# Side-chain preferences of a nanobody designed against a Saccharopolyspora anti-sigma factor antagonist

The starting design was a 113-residue nanobody (VHH) that found no reliable position on its target, an anti-sigma factor antagonist from Saccharopolyspora, or possibly one domain of that protein. However plausible they appear, all structures and binding effects described here were computed, not measured.

Target sequence: MVVRVGGDLDCRTAPDLQELLTTRLSSMADTVVLDLSGLQFIGVAGLEVLVRARRQAGSRGIGLRLVGGEARCLRRALLAADLTDSFPCCATLQEALATVSGRTRELRAVG

Starting nanobody: QVQLQESGGGLVQPGGSLRLSCAASGTDISYNEMGWYRQAPGKERELVASIDGDGYAYYAESVEGRFTISRDNVKNTLYLQMNSLKPEDTAMYYCRDFYYGSWGQGTQVTVSS

The predicted pose of the binder on its target:
Amino acid sequence: MVVRVGGDLDCRTAPDLQELLTTRLSSMADTVVLDLSGLQFIGVAGLEVLVRARRQAGSRGIGLRLVGGEARCLRRALLAADLTDSFPCCATLQEALATVSGRTRELRAVG
Amino acid sequence: QVQLQESGGGLVQPGGSLRLSCAASGTDISYNEMGWYRQAPGKERELVASIDGDGYAYYAESVEGRFTISRDNVKNTLYLQMNSLKPEDTAMYYCRDFYYGSWGQGTQVTVSS
Repeated sequence: MVVRVGGDLDCRTAPDLQELLTTRLSSMADTVVLDLSGLQFIGVAGLEVLVRARRQAGSRGIGLRLVGGEARCLRRALLAADLTDSFPCCATLQEALATVSGRTRELRAVG
Repeated sequence: QVQLQESGGGLVQPGGSLRLSCAASGTDISYNEMGWYRQAPGKERELVASIDGDGYAYYAESVEGRFTISRDNVKNTLYLQMNSLKPEDTAMYYCRDFYYGSWGQGTQVTVSS
């Protein structure tokens, strides 16, 4: 399952993403790849959506993989909020899909 | 620039069918999370259906079993097949590309006898 989203994640748009991720993380999928490579901005409301998504995935036994790619705003926001270790990101969708196929290991993204 | 253009709305009788189309230009939507929203007068906009990069669909409970979301990657077009339409389905329907955050202009669906 690949959920590919982008644009601005702020207080106006975070509820839309929260609703979407809640439905995707309630599915029968073993792993969800969240591709945020198109992200232009992420604020506190957006980070809270990611935190809730990680908790939901954990409670349901779903593997949640992030693709950050070239989204500098994501890297900066995670660093500022001290969440970088909580959200390891693959650099590309191809890398995230390779680890989903393997299922037994999480690969850290290498540039 | 990404542009989404909806079509296929109109007036239909209860129990009837319509197929909405959303033609995308300026980008390839093949792997994007895509969705249909609707907004009835005096109500909040709601997510009706969405489709992920692998083709997995979600449906709101109110439309499950009656509506089908699909995507044609050759035509770069998103569809919503709406069957067994009810007066409660009357709304402006909007296409959304979640990757770019883009919206279409909307197409009106009116279900009335």

Residues are numbered sequentially along each chain, without an antibody numbering scheme. Each trial introduced one mutation into the parent sequence, the best design up to that point, and was judged against it.

## The three CDR loops

The first trial, Y56R, exchanged an aromatic CDR2 residue for a flexible, positively charged one. With the parent unplaced, Tyr56 had no assignable partner. The mutation was predicted to impair binding. The variant also lacked a dependable pose, so no contact could explain the decline.

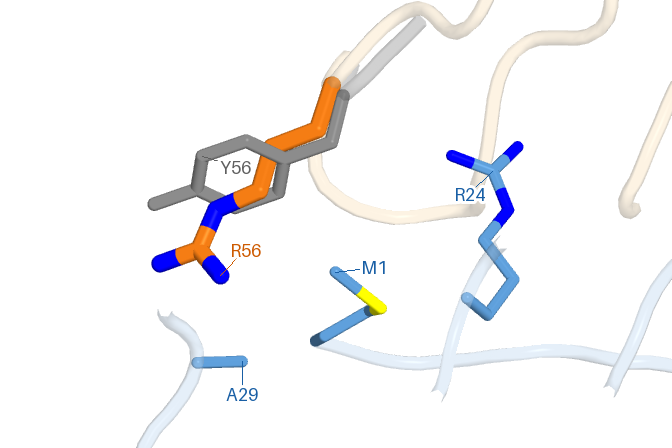
Y56R near target Met1, Arg24 and Ala29, with the old side chain gray, the new one orange and target residues blue, as in all close-ups. Throughout, dashed lines are the polar contacts of just the one model drawn; the description keeps to bonds found in a majority of the models.

In CDR3, Y99S removed the ring of Tyr99, whose contacts were likewise unknown, while keeping a hydroxyl. Predicted binding was reduced. Serine offers far less surface to bury, but with neither design settled on the target, that explanation was conjecture.

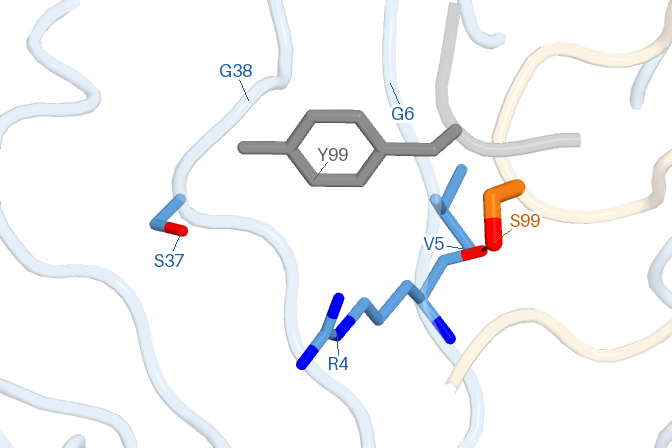
Y99S with target Arg4, Val5, Gly6, Ser37 and Gly38.

D52Y put a bulky, neutral ring in place of the short, acidic Asp52 of CDR2, which had no established contacts. The variant was expected to be a weaker binder. Its placement was uncertain, and the effects of charge and size could not be separated.

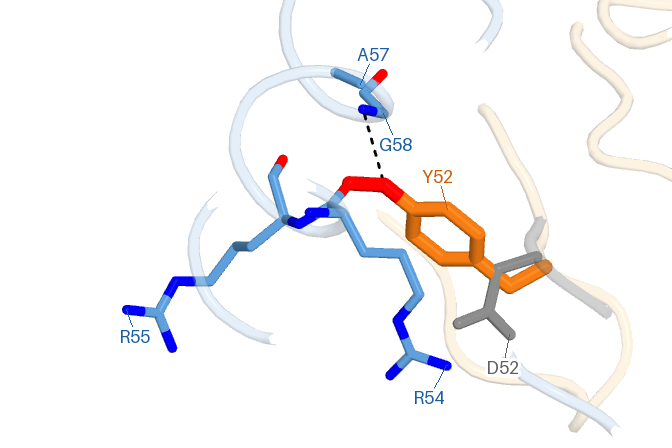
D52Y, with the old binder laid onto the new pose, near target Arg54, Arg55, Ala57 and Gly58.

The next trial, F98M, kept a CDR3 position hydrophobic but traded the rigid ring of Phe98, as yet without known partners, for a flexible chain. Predicted affinity decreased. No trustworthy complex emerged, although a preference for a flat aromatic surface would fit the result.

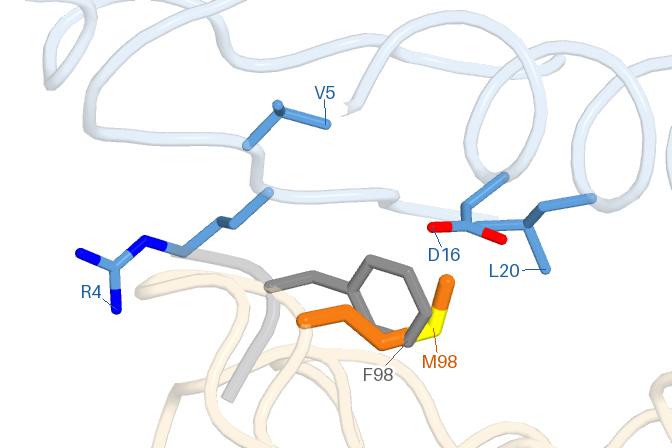
F98M with target Arg4, Val5, Asp16 and Leu20.

N32R lengthened Asn32 of CDR1, another residue with undefined contacts, and gave it a positive charge. Predicted binding was weaker. The nanobody still had no settled orientation from which to infer a cause.

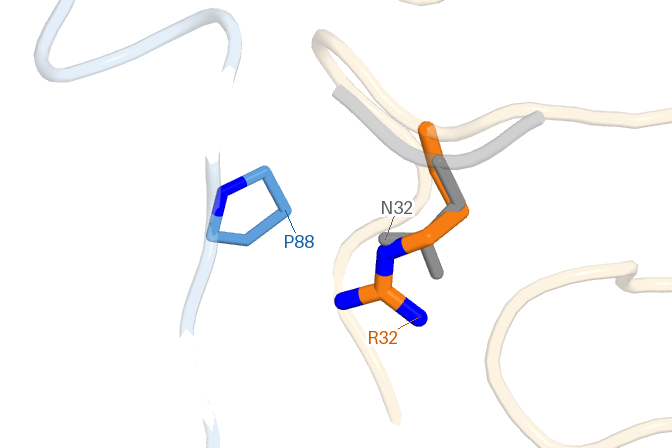
N32R, with the old binder laid onto the new pose, near target Pro88.

G53K added a long, basic side chain to CDR2 at Gly53, which could not be paired with any target residue. This mutation was predicted to impair binding, and the pose stayed unresolved. Glycine permits backbone angles that lysine disfavors, but nothing showed whether that mattered here.

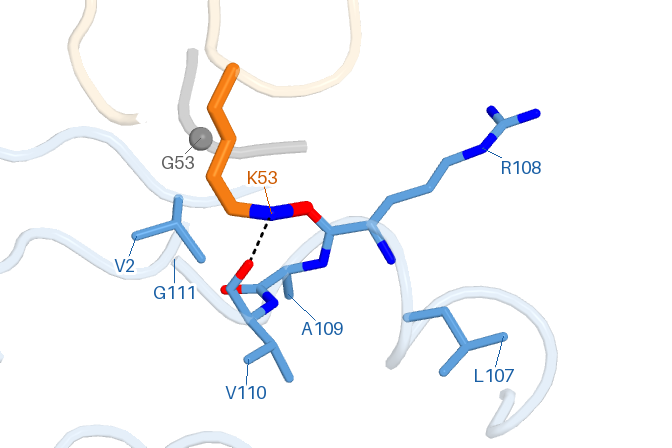
G53K with target Val2 and the segment from Leu107 to Gly111.

E33D preserved the negative charge of Glu33 in CDR1, whose partners were unknown, but shortened the side chain by one methylene. Predicted affinity decreased, again without a reliable pose. Charge alone was apparently insufficient, and reach may have mattered too. The starting design remained the parent sequence.

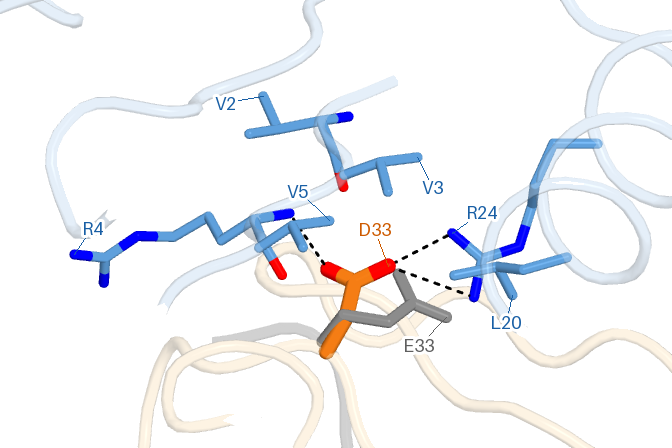
E33D with target Val2, Val3, Arg4, Val5, Leu20 and Arg24.

## The far end of CDR3

G101S introduced a small hydroxyl-bearing side chain at Gly101, which had no defined contacts in the unplaced parent. Predicted binding was improved, and the variant became the parent sequence. The nanobody now adopted a credible pose, with Ser101 just grazing Gly6 and Gly7 in a target loop. So light a contact hardly explained the gain. Serine may instead have restricted CDR3 to a shape that suited the site.

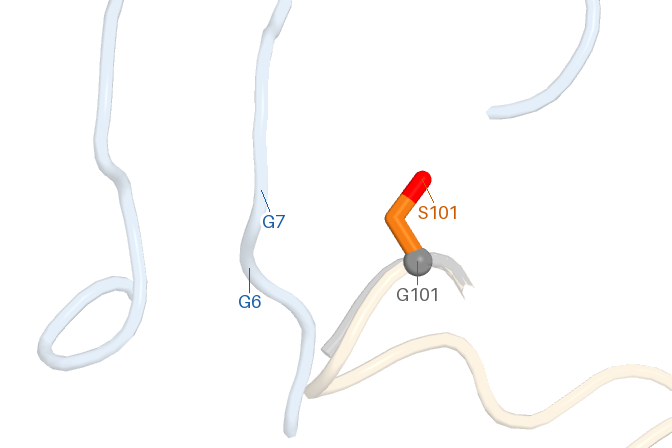
G101S beside target Gly6 and Gly7.

The neighboring Tyr100 made no persistent contact with the target, and Y100R replaced it with arginine. The variant was expected to be a stronger binder and was carried forward. Arg100 did not engage the target either. Elsewhere, however, binder Asp52 gained packing against target Met1, while binder Glu33 lost its packing against target Val5. The benefit was presumably indirect, perhaps a small adjustment in how the loops sat.

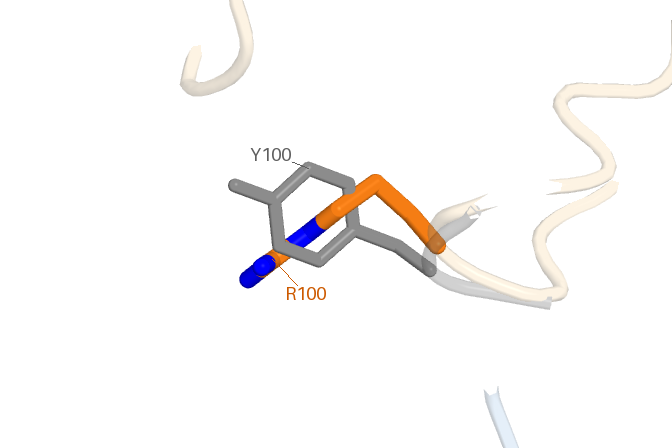
Y100R, with no target residue near enough to be drawn.

## CDR1 and the middle of CDR3

S30R placed an arginine in CDR1 at Ser30, which also had no lasting hold on the target. Predicted binding was essentially unchanged, and the parent sequence was retained. Arg30 found no partner, and binder Asp52 no longer packed against target Met1. The position probably lay too far outside the interface for its side chain to matter much.

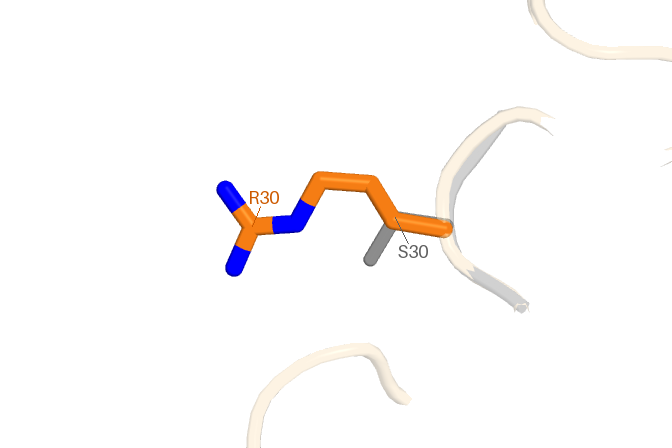
S30R, with no target residue within drawing range.

E33W altered a much more involved residue. Glu33 lay against target Val3 and Leu20, formed a salt bridge with Arg24 on the target helix, and hydrogen-bonded main chain to main chain with Arg4 on the target strand. Predicted affinity decreased sharply, and the defined pose was lost. Tryptophan could not reproduce the salt bridge and was probably too large for the space between strand and helix.

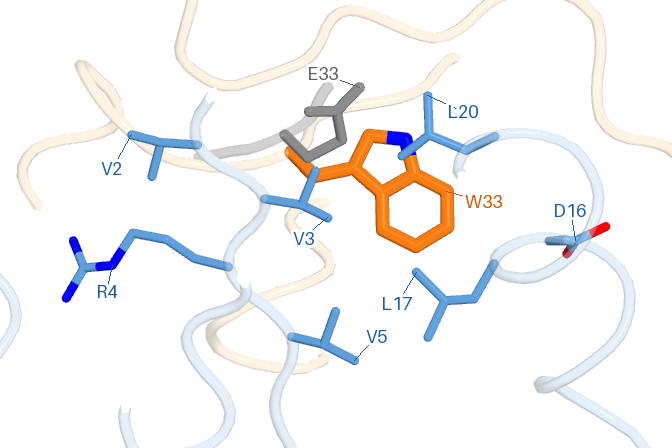
E33W with target Val2 to Val5, Asp16, Leu17 and Leu20.

F98I substituted a branched aliphatic side chain for Phe98, which rested on target Val5 and Leu20 and shared a backbone hydrogen bond with Gly6. Predicted binding was much weaker, and the variant could not be placed reliably. As with the earlier methionine, hydrophobicity was not enough. The ring probably spanned the two target side chains in a way that isoleucine could not.

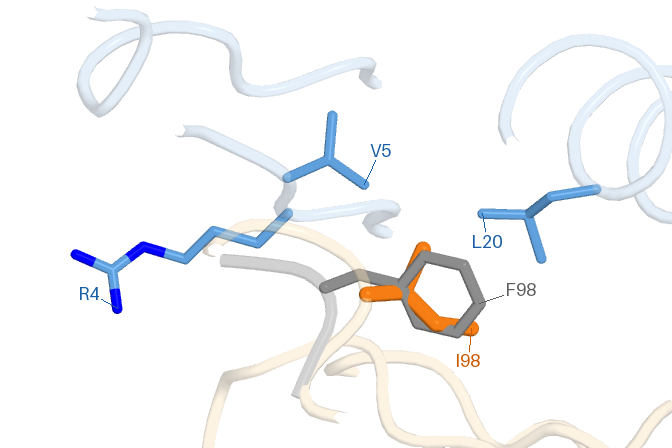
F98I, with the variant laid onto the earlier design's pose, near target Arg4, Val5 and Leu20.

F98E presented a carboxylate to the same Val5 and Leu20 surface that Phe98 covered. It was predicted to impair binding severely, and no stable placement remained. Glutamate presumably combined the loss of the ring with the cost of burying a charge against nonpolar groups. Phe98 stayed in the parent sequence.

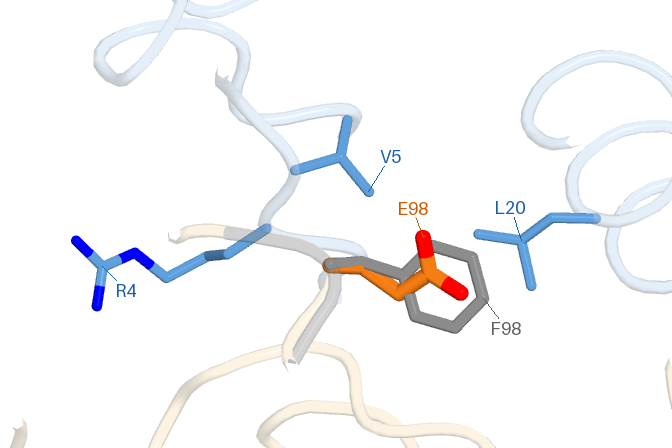
F98E with target Arg4, Val5 and Leu20.

## CDR2 and its flank

G53S added a small polar side chain to Gly53, whose backbone was hydrogen-bonded to that of target Val2. Predicted binding was about the same, and the mutation was not kept. Ser53 retained that bond, made another to the Val2 backbone and packed against the residue, while framework Arg45 of the binder gained a salt bridge with target Asp16. The additional contacts brought no net benefit, perhaps because they were offset by the cost of desolvation or of constraining the turn.

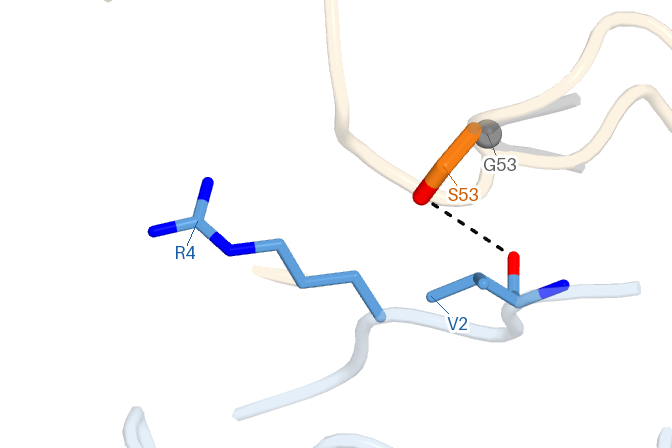
G53S with target Val2 and Arg4.

Y58I replaced Tyr58, which leaned on Thr23 of the target helix, with a more compact hydrophobic residue. Predicted affinity increased greatly, and this variant became the parent sequence. Ile58 packed against both Thr23 and Arg24. Binder Asp52 gained a salt bridge with that arginine, and binder Ser50 now hydrogen-bonded to it through its backbone instead of its side chain. The smaller residue may have fitted the helix more closely and allowed Arg24 to settle among its polar partners.

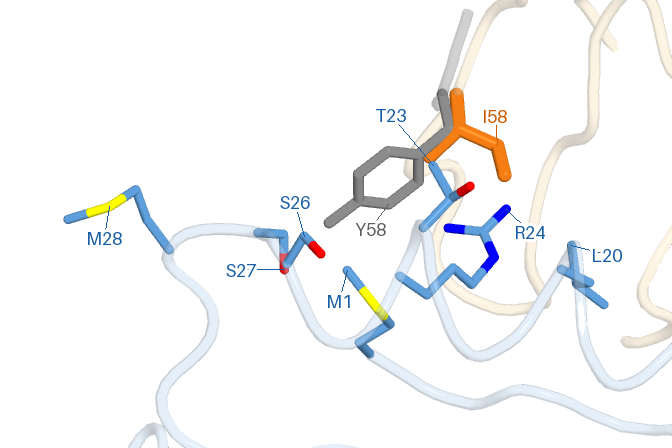
Y58I with target Met1, Leu20, Thr23, Arg24, Ser26, Ser27 and Met28.

D52M made Asp52 longer and nonpolar. Besides its salt bridge with target Arg24, the aspartate hydrogen-bonded to the Val2 backbone and packed against Met1, Val2 and Arg24. The variant was expected to be a far weaker binder, and its pose became uncertain. Methionine could supply packing but could not replace the carboxylate's polar interactions. Together with the earlier tyrosine, this suggested a need for a short acidic group linking strand and helix.

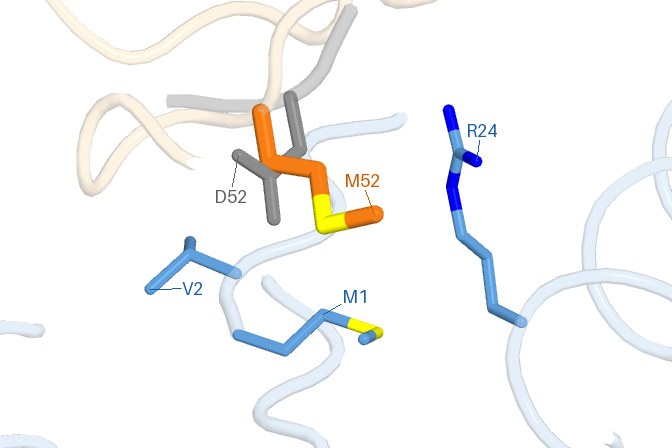
D52M with target Met1, Val2 and Arg24.

## Residues facing the target's N-terminal strand

E33Y placed a phenol where Glu33 still packed against target Val3 and Leu20, bonded to the Arg4 backbone and paired with Arg24. Predicted binding was greatly reduced, and no dependable pose survived. A hydroxyl was apparently no substitute for the charge. The results with aspartate, tryptophan and tyrosine were all consistent with a site needing both the length and the acidity of glutamate.

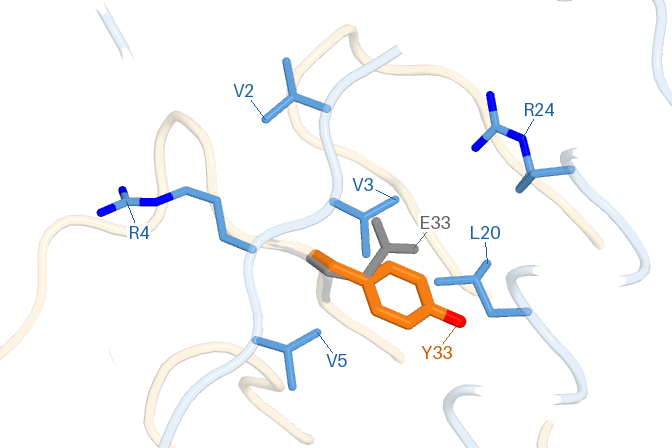
E33Y with target Val2 to Val5, Leu20 and Arg24.

Y56R was then repeated in the current parent sequence, where Tyr56 lay against target Met1 and its backbone hydrogen-bonded to Arg24. Predicted binding was effectively unchanged, so tyrosine was retained. Arg56 preserved both contacts, plausibly because one involved only the main chain and the other could be made by arginine's aliphatic stem. The same mutation had been unfavorable in the starting design, so its effect seemed to depend on the surrounding sequence.

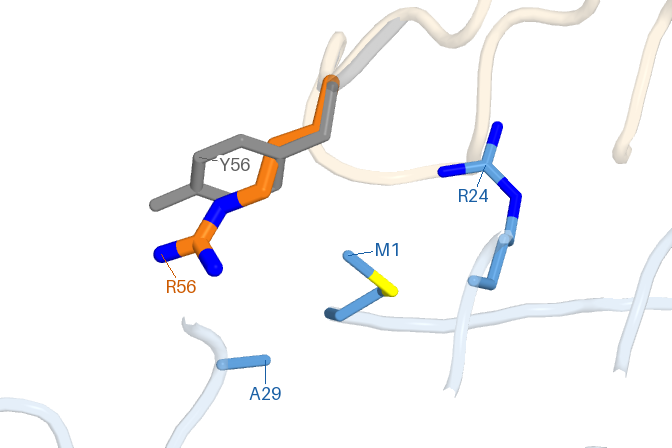
Y56R in the later parent sequence, with target Met1, Arg24 and Ala29.

Y99L removed both ring and hydroxyl from Tyr99. The tyrosine hydrogen-bonded to target Arg4, packed against Arg4, Val5 and Gly38, and made a backbone hydrogen bond with Gly6. Predicted affinity decreased markedly. Leu99 still touched Arg4 and Val5, but the Arg4 hydrogen bond and the Gly38 contact disappeared, and the backbone bond moved to Gly7. Binder Glu33 regained its packing against Val5 without making up the deficit. Since serine had also been unfavorable, the position probably required reach and hydrogen bonding together.

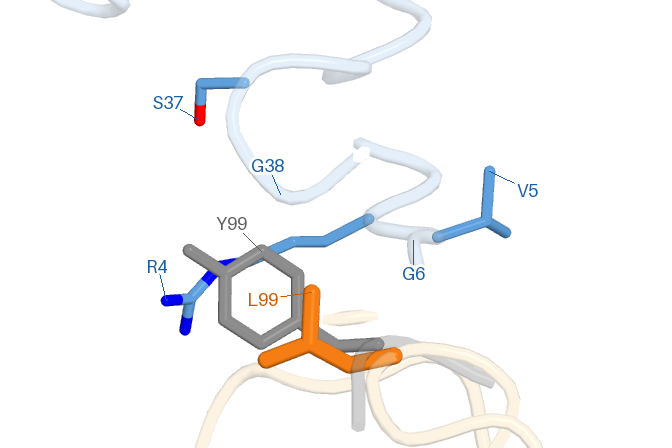
Y99L with target Arg4, Val5, Gly6, Ser37 and Gly38.

## The resulting interface

The best design combined G101S, Y100R and Y58I. Its predicted binding was much stronger than that of the starting design, and its interface was modelled with confidence.

Final nanobody: QVQLQESGGGLVQPGGSLRLSCAASGTDISYNEMGWYRQAPGKERELVASIDGDGYAIYAESVEGRFTISRDNVKNTLYLQMNSLKPEDTAMYYCRDFYRSSWGQGTQVTVSS

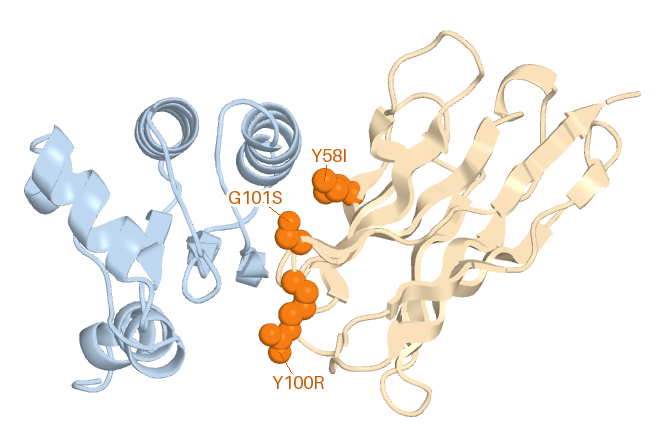
The whole final complex, with the target pale blue, the binder pale orange and the side chains that differ from the start as orange spheres.

The predictions favored a binder that followed the target's N-terminal strand and the loop after it while covering the adjacent helix. Binder Gly53, Glu33, Phe98 and Tyr99 made backbone hydrogen bonds along target Val2, Arg4 and Gly6. Binder Asp54 held the Met1 and Val2 backbone, Asn32 hydrogen-bonded to target Arg4, and Arg96 paired with target Asp16. Of these last three, only Asn32 was varied, and arginine was disfavored there in the starting design.

Target Arg24 was the polar center of the site, best served in the predictions by glutamate at binder position 33 and aspartate at 52, with compact, hydrophobic isoleucine at 58 against the helix. The Val5 and Leu20 patch favored phenylalanine at 98, and the surface from Arg4 to Gly38 favored tyrosine at 99. Serine at 101 and arginine at 100 appeared to help indirectly. Once a pose was established, positions 30, 53 and 56 tolerated the substitutions tried, without gain.

The predictions argued against replacing either acid with a bulky neutral residue, shortening Glu33, putting charge on the hydrophobic patch, or exchanging the rings at 98 and 99 for nonaromatic side chains.